Predicted effects of mutations in a minibinder against UPF0178 protein HMPREF9703_00492

The target was the UPF0178 protein HMPREF9703_00492.

Target sequence: MRIIIDGDACPVKEIIIEEAMAVPIPVLMISSYSHYTYREFPDQVQHIYVESSAEATDFKILELATSSDIVVTQDYGLASLLLAKQSRILHHRGFEYTHHNIQSLLSSRYLNAKIRQKGGRTKGPSSLTNNEKERFRQLLQSCIDDLTVK

Starting binder sequence: PTLSKEFLYFALRVKRYFVENPEVFDEAGRNPKKKEEAMEKFRKILDLLIQGFATEDKDELRRIKNEGIALLNQ

Predicted starting complex, target first:
């Protein structure tokens, strides 16, 4: 079991690494070269860089992910494909993608993008609150416990 | 590319179809029958993806991919 991070847009990398090191379990961070970092990570973290194209990160994550893995991504489309691979998929705002919620998430993304306007008619991306970070941490801990029991 | 890589490319094509054209799920200006048909297509294609990811039989992968492409082209 390992945690695979969609590294281009993950605001909870530090939380993931902290929780992974506490077990321990490996972390696999997948990023495009446009997000290259000089930051050093613990030995349990492997960083894989791919070409800066819209599908290269998705392709690599789909290629690597198994039903034993936890994947963290905000990409609803990628999450729908990972559900078919039976991976556990988490969003950084503290929810898990399921076969039950995936259609609603995809529909909501379309409606928001199409009718987006200033003011209160559509919501733009908000910064991640401490409550959301804690919700994500608790969800990740629970998911790790579920996969490591037995 | 190998057949299993071709299946991954098919999976990404499914993503493009449903994520970049989510109006297939949009209720505005659509009748309930067309919405139900789009949801049925989505479920069928996801089931094909589950089957394709569960097998390493090359003939089965090819058959699943071709069936999925036919559904996307409907």

All structures and outcomes below are computed predictions, not measurements, and real binding may differ.

Trial 1 introduced F25Y+F53Y into the starting binder, where F25 in helix 2 only grazed target Q103 and S107, and F53 in helix 3 rested against target A84 and K85. The variant was a far poorer predicted binder. Y25 lay against target L106, S107 and Y110, and Y53 kept the old partners, while binder K15 lost contact with target L78. An added hydroxyl may have been costly to bury, but the two mutations could not be judged separately.

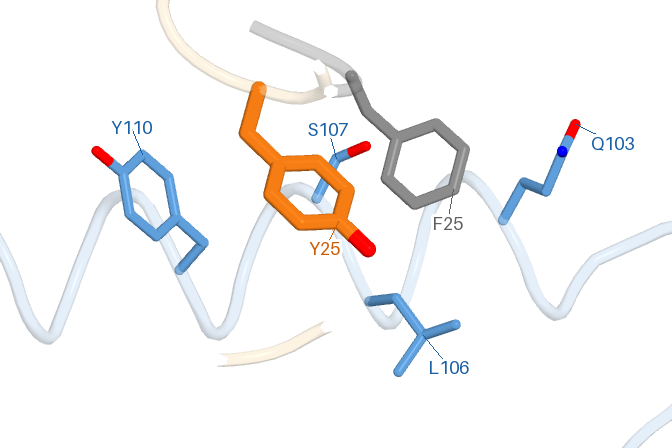
F25Y with target Q103, L106, S107 and Y110, showing the old side chain in gray, the new one in orange and target residues in blue. In every panel, a dashed line is a polar contact in that particular model; the discussion ignores those that don't recur across predictions.

Trial 2 tested K15R in helix 1. The lysine formed salt bridges with target D58 and D75 and lay along target G77, L78 and L81. The mutation was predicted to be severely damaging. Arginine kept both salt bridges, but lost target L78 and came near the positive charge of target R109. Charge alone thus seemed insufficient, and the broader guanidinium group probably fitted the site less well.

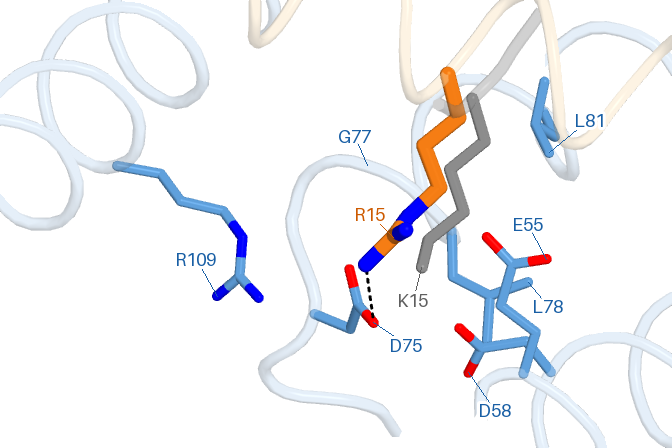
K15R among target residues including D58, D75, L78 and R109.

In trial 3, F53D replaced the ring lying on target A84 and K85 with a short acidic side chain. Predicted binding was much poorer, and the binder could not be placed reliably on the target. Aspartate presumably could not cover the alanine methyl group and the lysine's hydrocarbon stem as phenylalanine had.

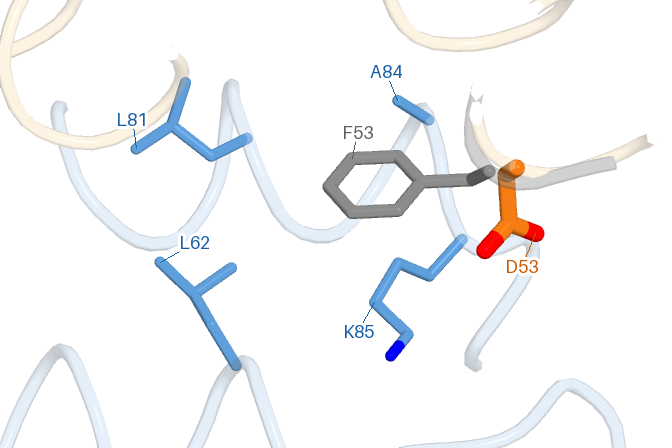
F53D beside target L62, L81, A84 and K85.

Trial 4 combined L8A+K15L in helix 1. Binder L8 touched target F59, L62 and E63, while K15 paired with target D58 and D75. Together the mutations were predicted to be highly damaging, and no dependable complex emerged. Lost nonpolar bulk at position 8, lost charge at position 15, or both could have been responsible.

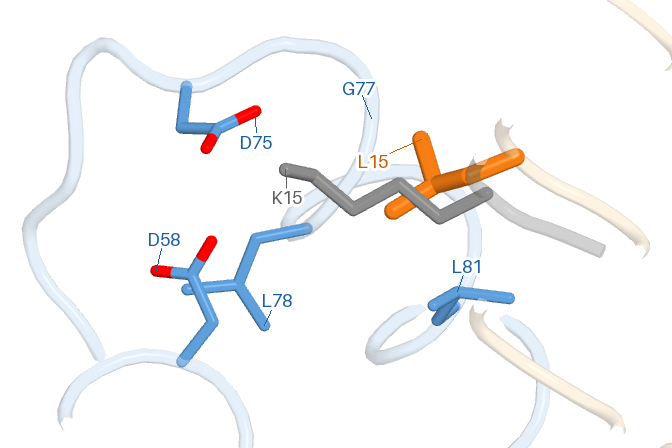
K15L with target D58, D75, G77, L78 and L81.

Trial 5 made D26F+F53E, changing a helix 2 aspartate that brushed target Y110 and the phenylalanine over target A84 and K85. The result was a much poorer predicted binder whose position on the target was uncertain. This resembled F53D and suggested that an acid suited position 53 badly, although D26F may have contributed.

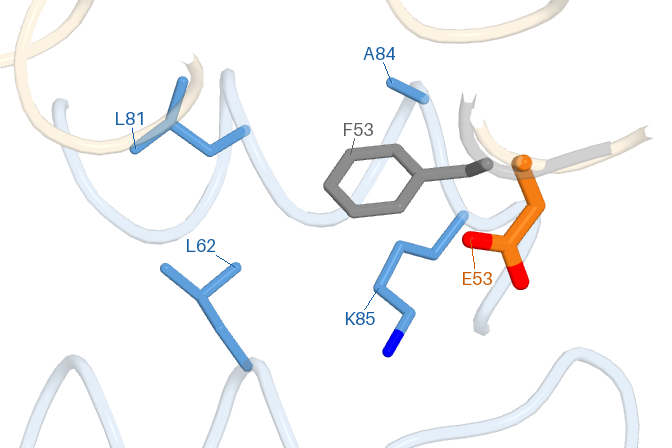
F53E near target L62, L81, A84 and K85.

Trial 6 examined L12R, at a helix 1 leucine nestled against target D58, F59 and L62. The change was predicted to be very damaging, leaving no trustworthy binding arrangement. Although target D58 offered an opposite charge, a long, charged side chain was probably a poor match for the neighboring hydrophobic surface.

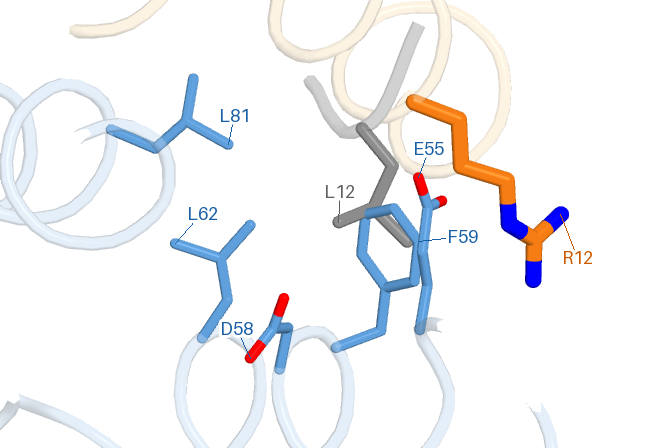
L12R with target E55, D58, F59, L62 and L81.

Trial 7 applied K15N to the lysine bridging target D58 and D75. This variant was a far poorer predicted binder and had no well-defined placement. Being short and neutral, asparagine likely replaced neither the salt bridges nor the packing of the lysine stem.

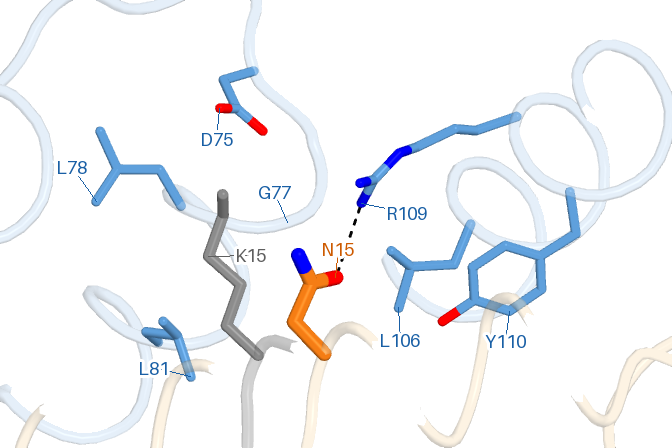
K15N amid target residues including D75, G77, L78 and L81.

In trial 8, E23S+D26L removed two helix 2 acids, each in marginal contact with target Y110. The pair was predicted to be tolerated without clear benefit, so the starting design remained the running best. S23 had no consistent partner, and L26 only skimmed target L111. Elsewhere, binder F25 gained contact with target Y110, and binder K15 lost target L78. Both mutated positions appeared peripheral.

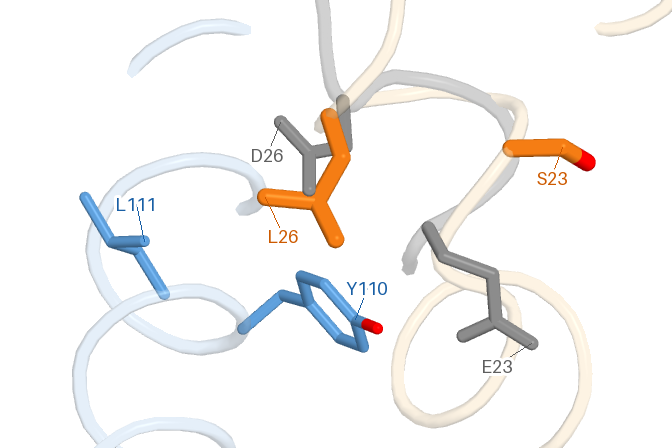
E23S+D26L alongside target Y110 and L111.

Trial 9 used L12N to place an amide where leucine had met target D58, F59 and L62. It was predicted to be strongly damaging, and the complex could not be modelled with confidence. Because the two side chains are broadly similar in shape, the result pointed to a need for hydrophobicity.

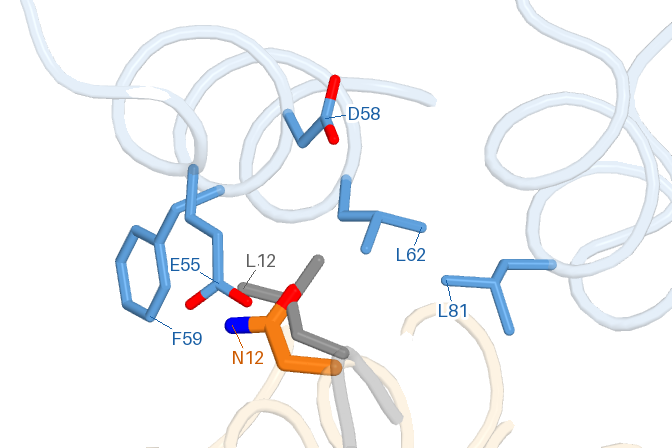
L12N, overlaid on the earlier design's pose, with target E55, D58, F59, L62 and L81.

Trial 10 introduced K5E+P22K. Binder K5 in helix 1 leaned on target F59, and P22 in helix 2 on target Y110. The variant was a better predicted binder and became the running best, carrying both mutations forward. E5 still touched target F59 but sat near the like-charged target E63, K22 had no persistent contact, and binder V19 now reached target R109. These contacts did not readily explain the gain, and neither mutation was tested alone.

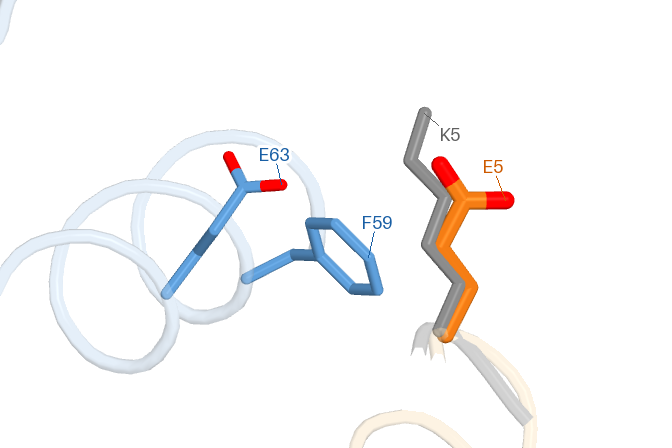
K5E next to target F59 and E63.

Trial 11 added F25I in helix 2, where the phenylalanine of the new running best contacted target R109, Y110 and A113. The mutation was predicted to be highly advantageous and joined K5E+P22K in the running best. Isoleucine retained target R109 and Y110 but not A113, and binder K35 gained packing against target S107. The smaller, branched side chain may have let helices 2 and 3 settle more closely onto this target helix.

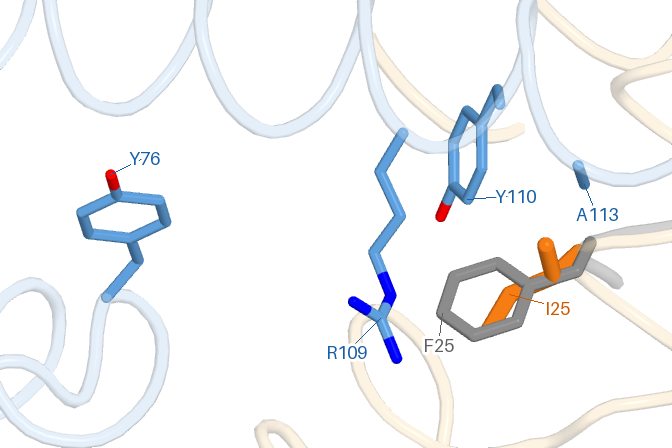
F25I with target Y76, R109, Y110 and A113.

Trial 12 tested Y9R+K35G. Binder Y9 in helix 1 lay against target F59, while K35 in helix 3 hydrogen bonded to target S107 and stretched across target S107, Y110 and L111. This gave a poorer predicted binder than the running best. R9 still touched target F59, whereas G35 made no lasting contact. Losing the lysine's contacts, and perhaps loosening the helix with glycine, was a plausible but unproven cause.

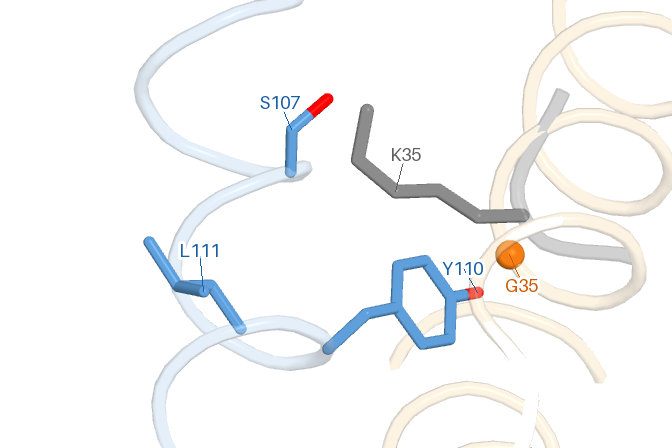
K35G opposite target S107, Y110 and L111.

In trial 13, K15H+G29F altered the lysine paired with target D58 and D75 and a helix 2 glycine at the fringe of target Y110. The combination was predicted to be severely damaging, with no reliable docking geometry. Histidine, shorter and mostly neutral, probably could not sustain the salt bridges, though crowding at position 29 was also possible.

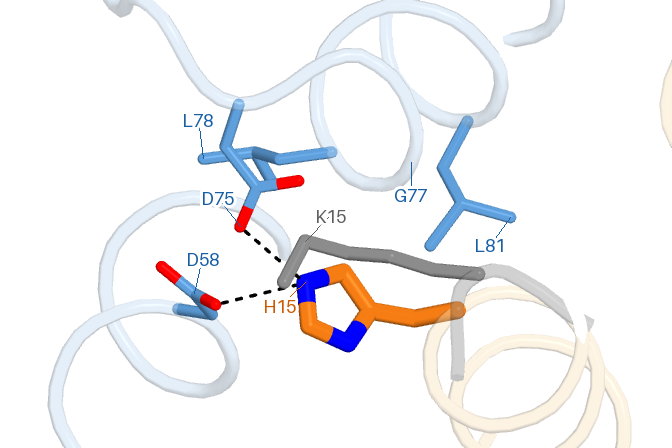
K15H with target D58, D75, G77, L78 and L81.

Trial 14 made F18Q at a helix 1 residue linked to target Y110 by a backbone hydrogen bond. The variant was a much poorer predicted binder. Q18 hydrogen bonded to target S80 instead, and the binder shifted. Binder V14 now met target L81 and binder K22 met target S107 and Y110, but binder A11 lost target L81 and binder V19 lost target G77 and R109. The phenylalanine may have maintained an orientation whose loss the new contacts could not offset.

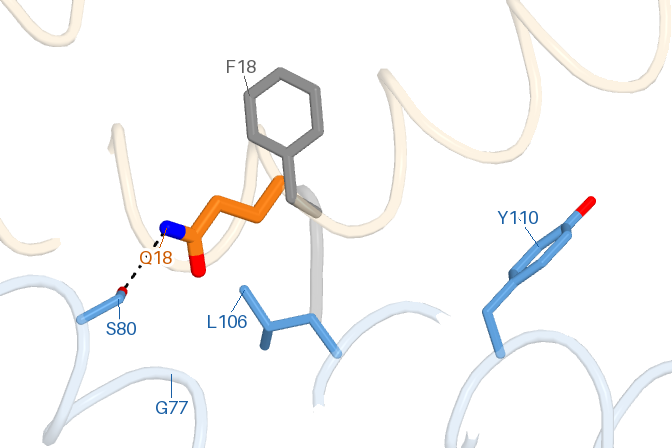
F18Q among target G77, S80, L106 and Y110.

Trial 15 combined Y9R+V19F in helix 1. Y9 contacted target F59, while V19 touched target G77 and formed a backbone hydrogen bond with target R109. The pair was predicted to be tolerated, roughly matching the running best, and was not carried forward. Both positions kept their partners, F19 added target Y76 and L106, and binder F42 reached target I102. However, binder E5 lost target F59 and binder L46 lost target S80, so gains and losses may have cancelled. The tolerance of Y9R here also hinted that K35G drove the decline in trial 12.

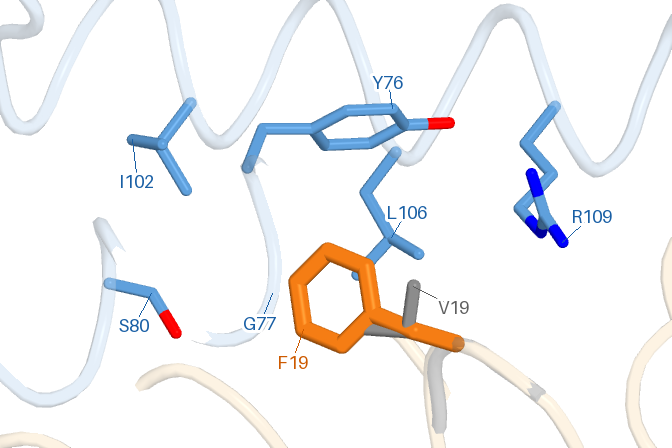
V19F with target residues including Y76, G77, L106 and R109.

Trial 16 shortened the leucine facing target D58, F59 and L62 through L12V. A far poorer predicted binder resulted, with no settled position on the target. Valine is also hydrophobic, so together with L12R and L12N this suggested that the site needed leucine's reach and shape as well as its nonpolar character. Valine's weaker preference for helices may also have mattered.

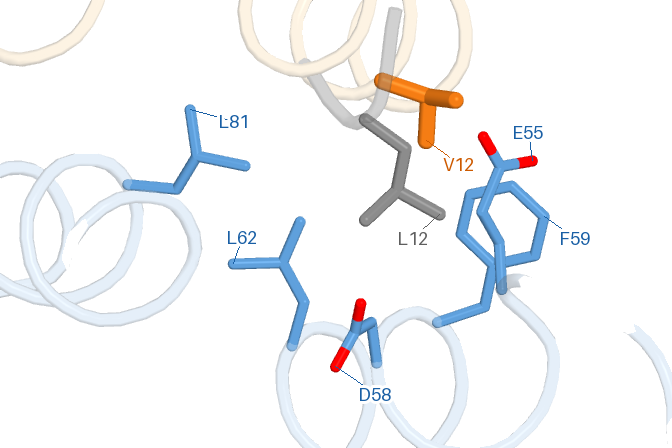
L12V beside target E55, D58, F59, L62 and L81.

Trial 17 introduced A28E+F53V. Binder A28 in helix 2 sat against target Y110, and F53 against target A84 and K85. The mutations were predicted to be very damaging, and the modelled interface was too uncertain to interpret. Valine may have been too small to stand in for the ring, or glutamate too large and polar for the alanine's place.

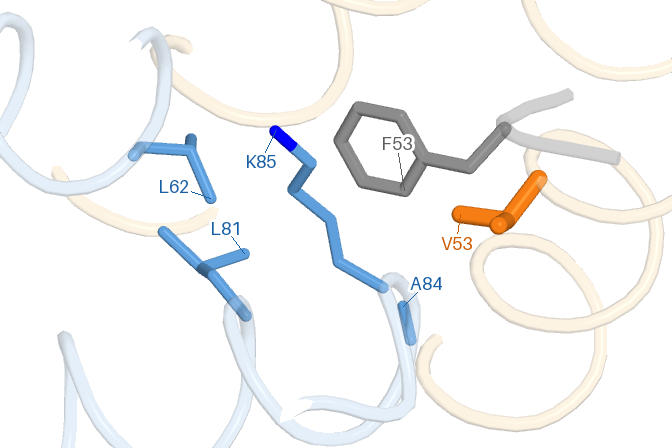
F53V with target L62, L81, A84 and K85.

Trial 18 examined L49Y, at a helix 3 leucine that only lightly touched target L81 and A84. The variant was a much poorer predicted binder and yielded no credible complex. The sparse original contacts did not explain this, although tyrosine may have crowded the interface or disturbed packing between the binder's own helices.

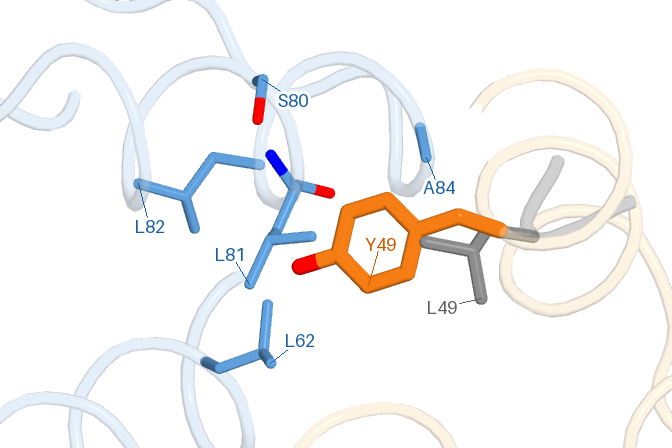
L49Y, superimposed on the earlier design's pose, with target L62, S80, L81, L82 and A84.

In trial 19, M39N replaced a helix 3 methionine that spanned target Q103, L106, S107 and Y110. The mutation was predicted to be highly damaging. N39 made only a backbone hydrogen bond to target Q103. Binder K35 lost target S107 and binder A38 lost target Y110, although binder F53 gained target L62. The long, flexible, nonpolar methionine probably helped hold this part of helix 3 against the target.

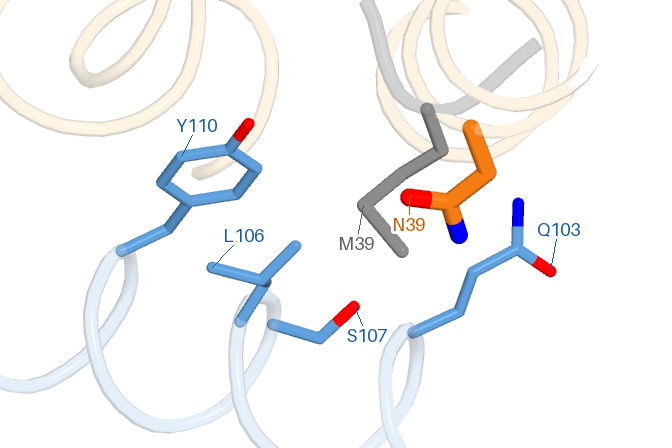
M39N facing target Q103, L106, S107 and Y110.

The best design overall came from trial 11 and carried K5E+P22K+F25I. It was a far better predicted binder than the starting design, and its interface was modelled with confidence.

Final binder sequence: PTLSEEFLYFALRVKRYFVENKEVIDEAGRNPKKKEEAMEKFRKILDLLIQGFATEDKDELRRIKNEGIALLNQ

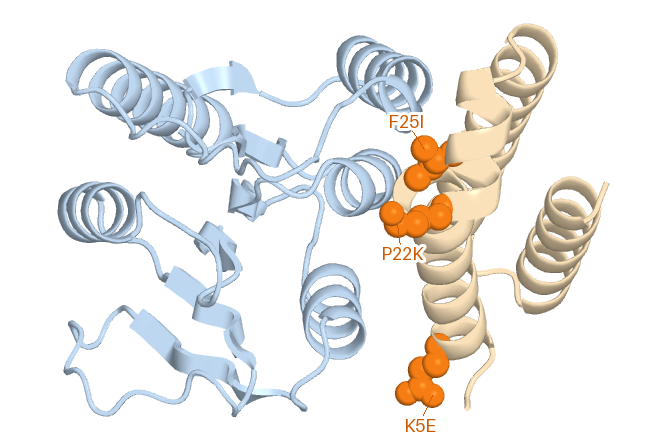
The whole final complex, with the target in pale blue, the binder in pale orange and the side chains of K5E+P22K+F25I as orange spheres.

Overall, the predictions favored closely fitted hydrophobic side chains around a precisely placed positive charge. In binder helix 1, they favored lysine at position 15 to pair with target D58 and D75, leucine at 12 against target F59 and L62, and phenylalanine at 18. In helix 2, they preferred isoleucine to phenylalanine at 25, against target R109 and Y110. In helix 3, they favored methionine at 39 along the target helix from Q103 to Y110, leucine over tyrosine at 49, and phenylalanine at 53 over target A84 and K85. K5E+P22K was favored as a pair, while support for keeping binder L8, A28 and K35 came only from double mutations. Binder positions 9, 19, 23 and 26 accepted change in particular combinations.

The predictions disfavored polar or charged replacements at binder positions 12, 18, 39 and 53, even where an opposite charge on the target lay nearby. They also argued against assuming that conservative mutations were safe at the main contact sites, since K15R and L12V each greatly reduced predicted binding.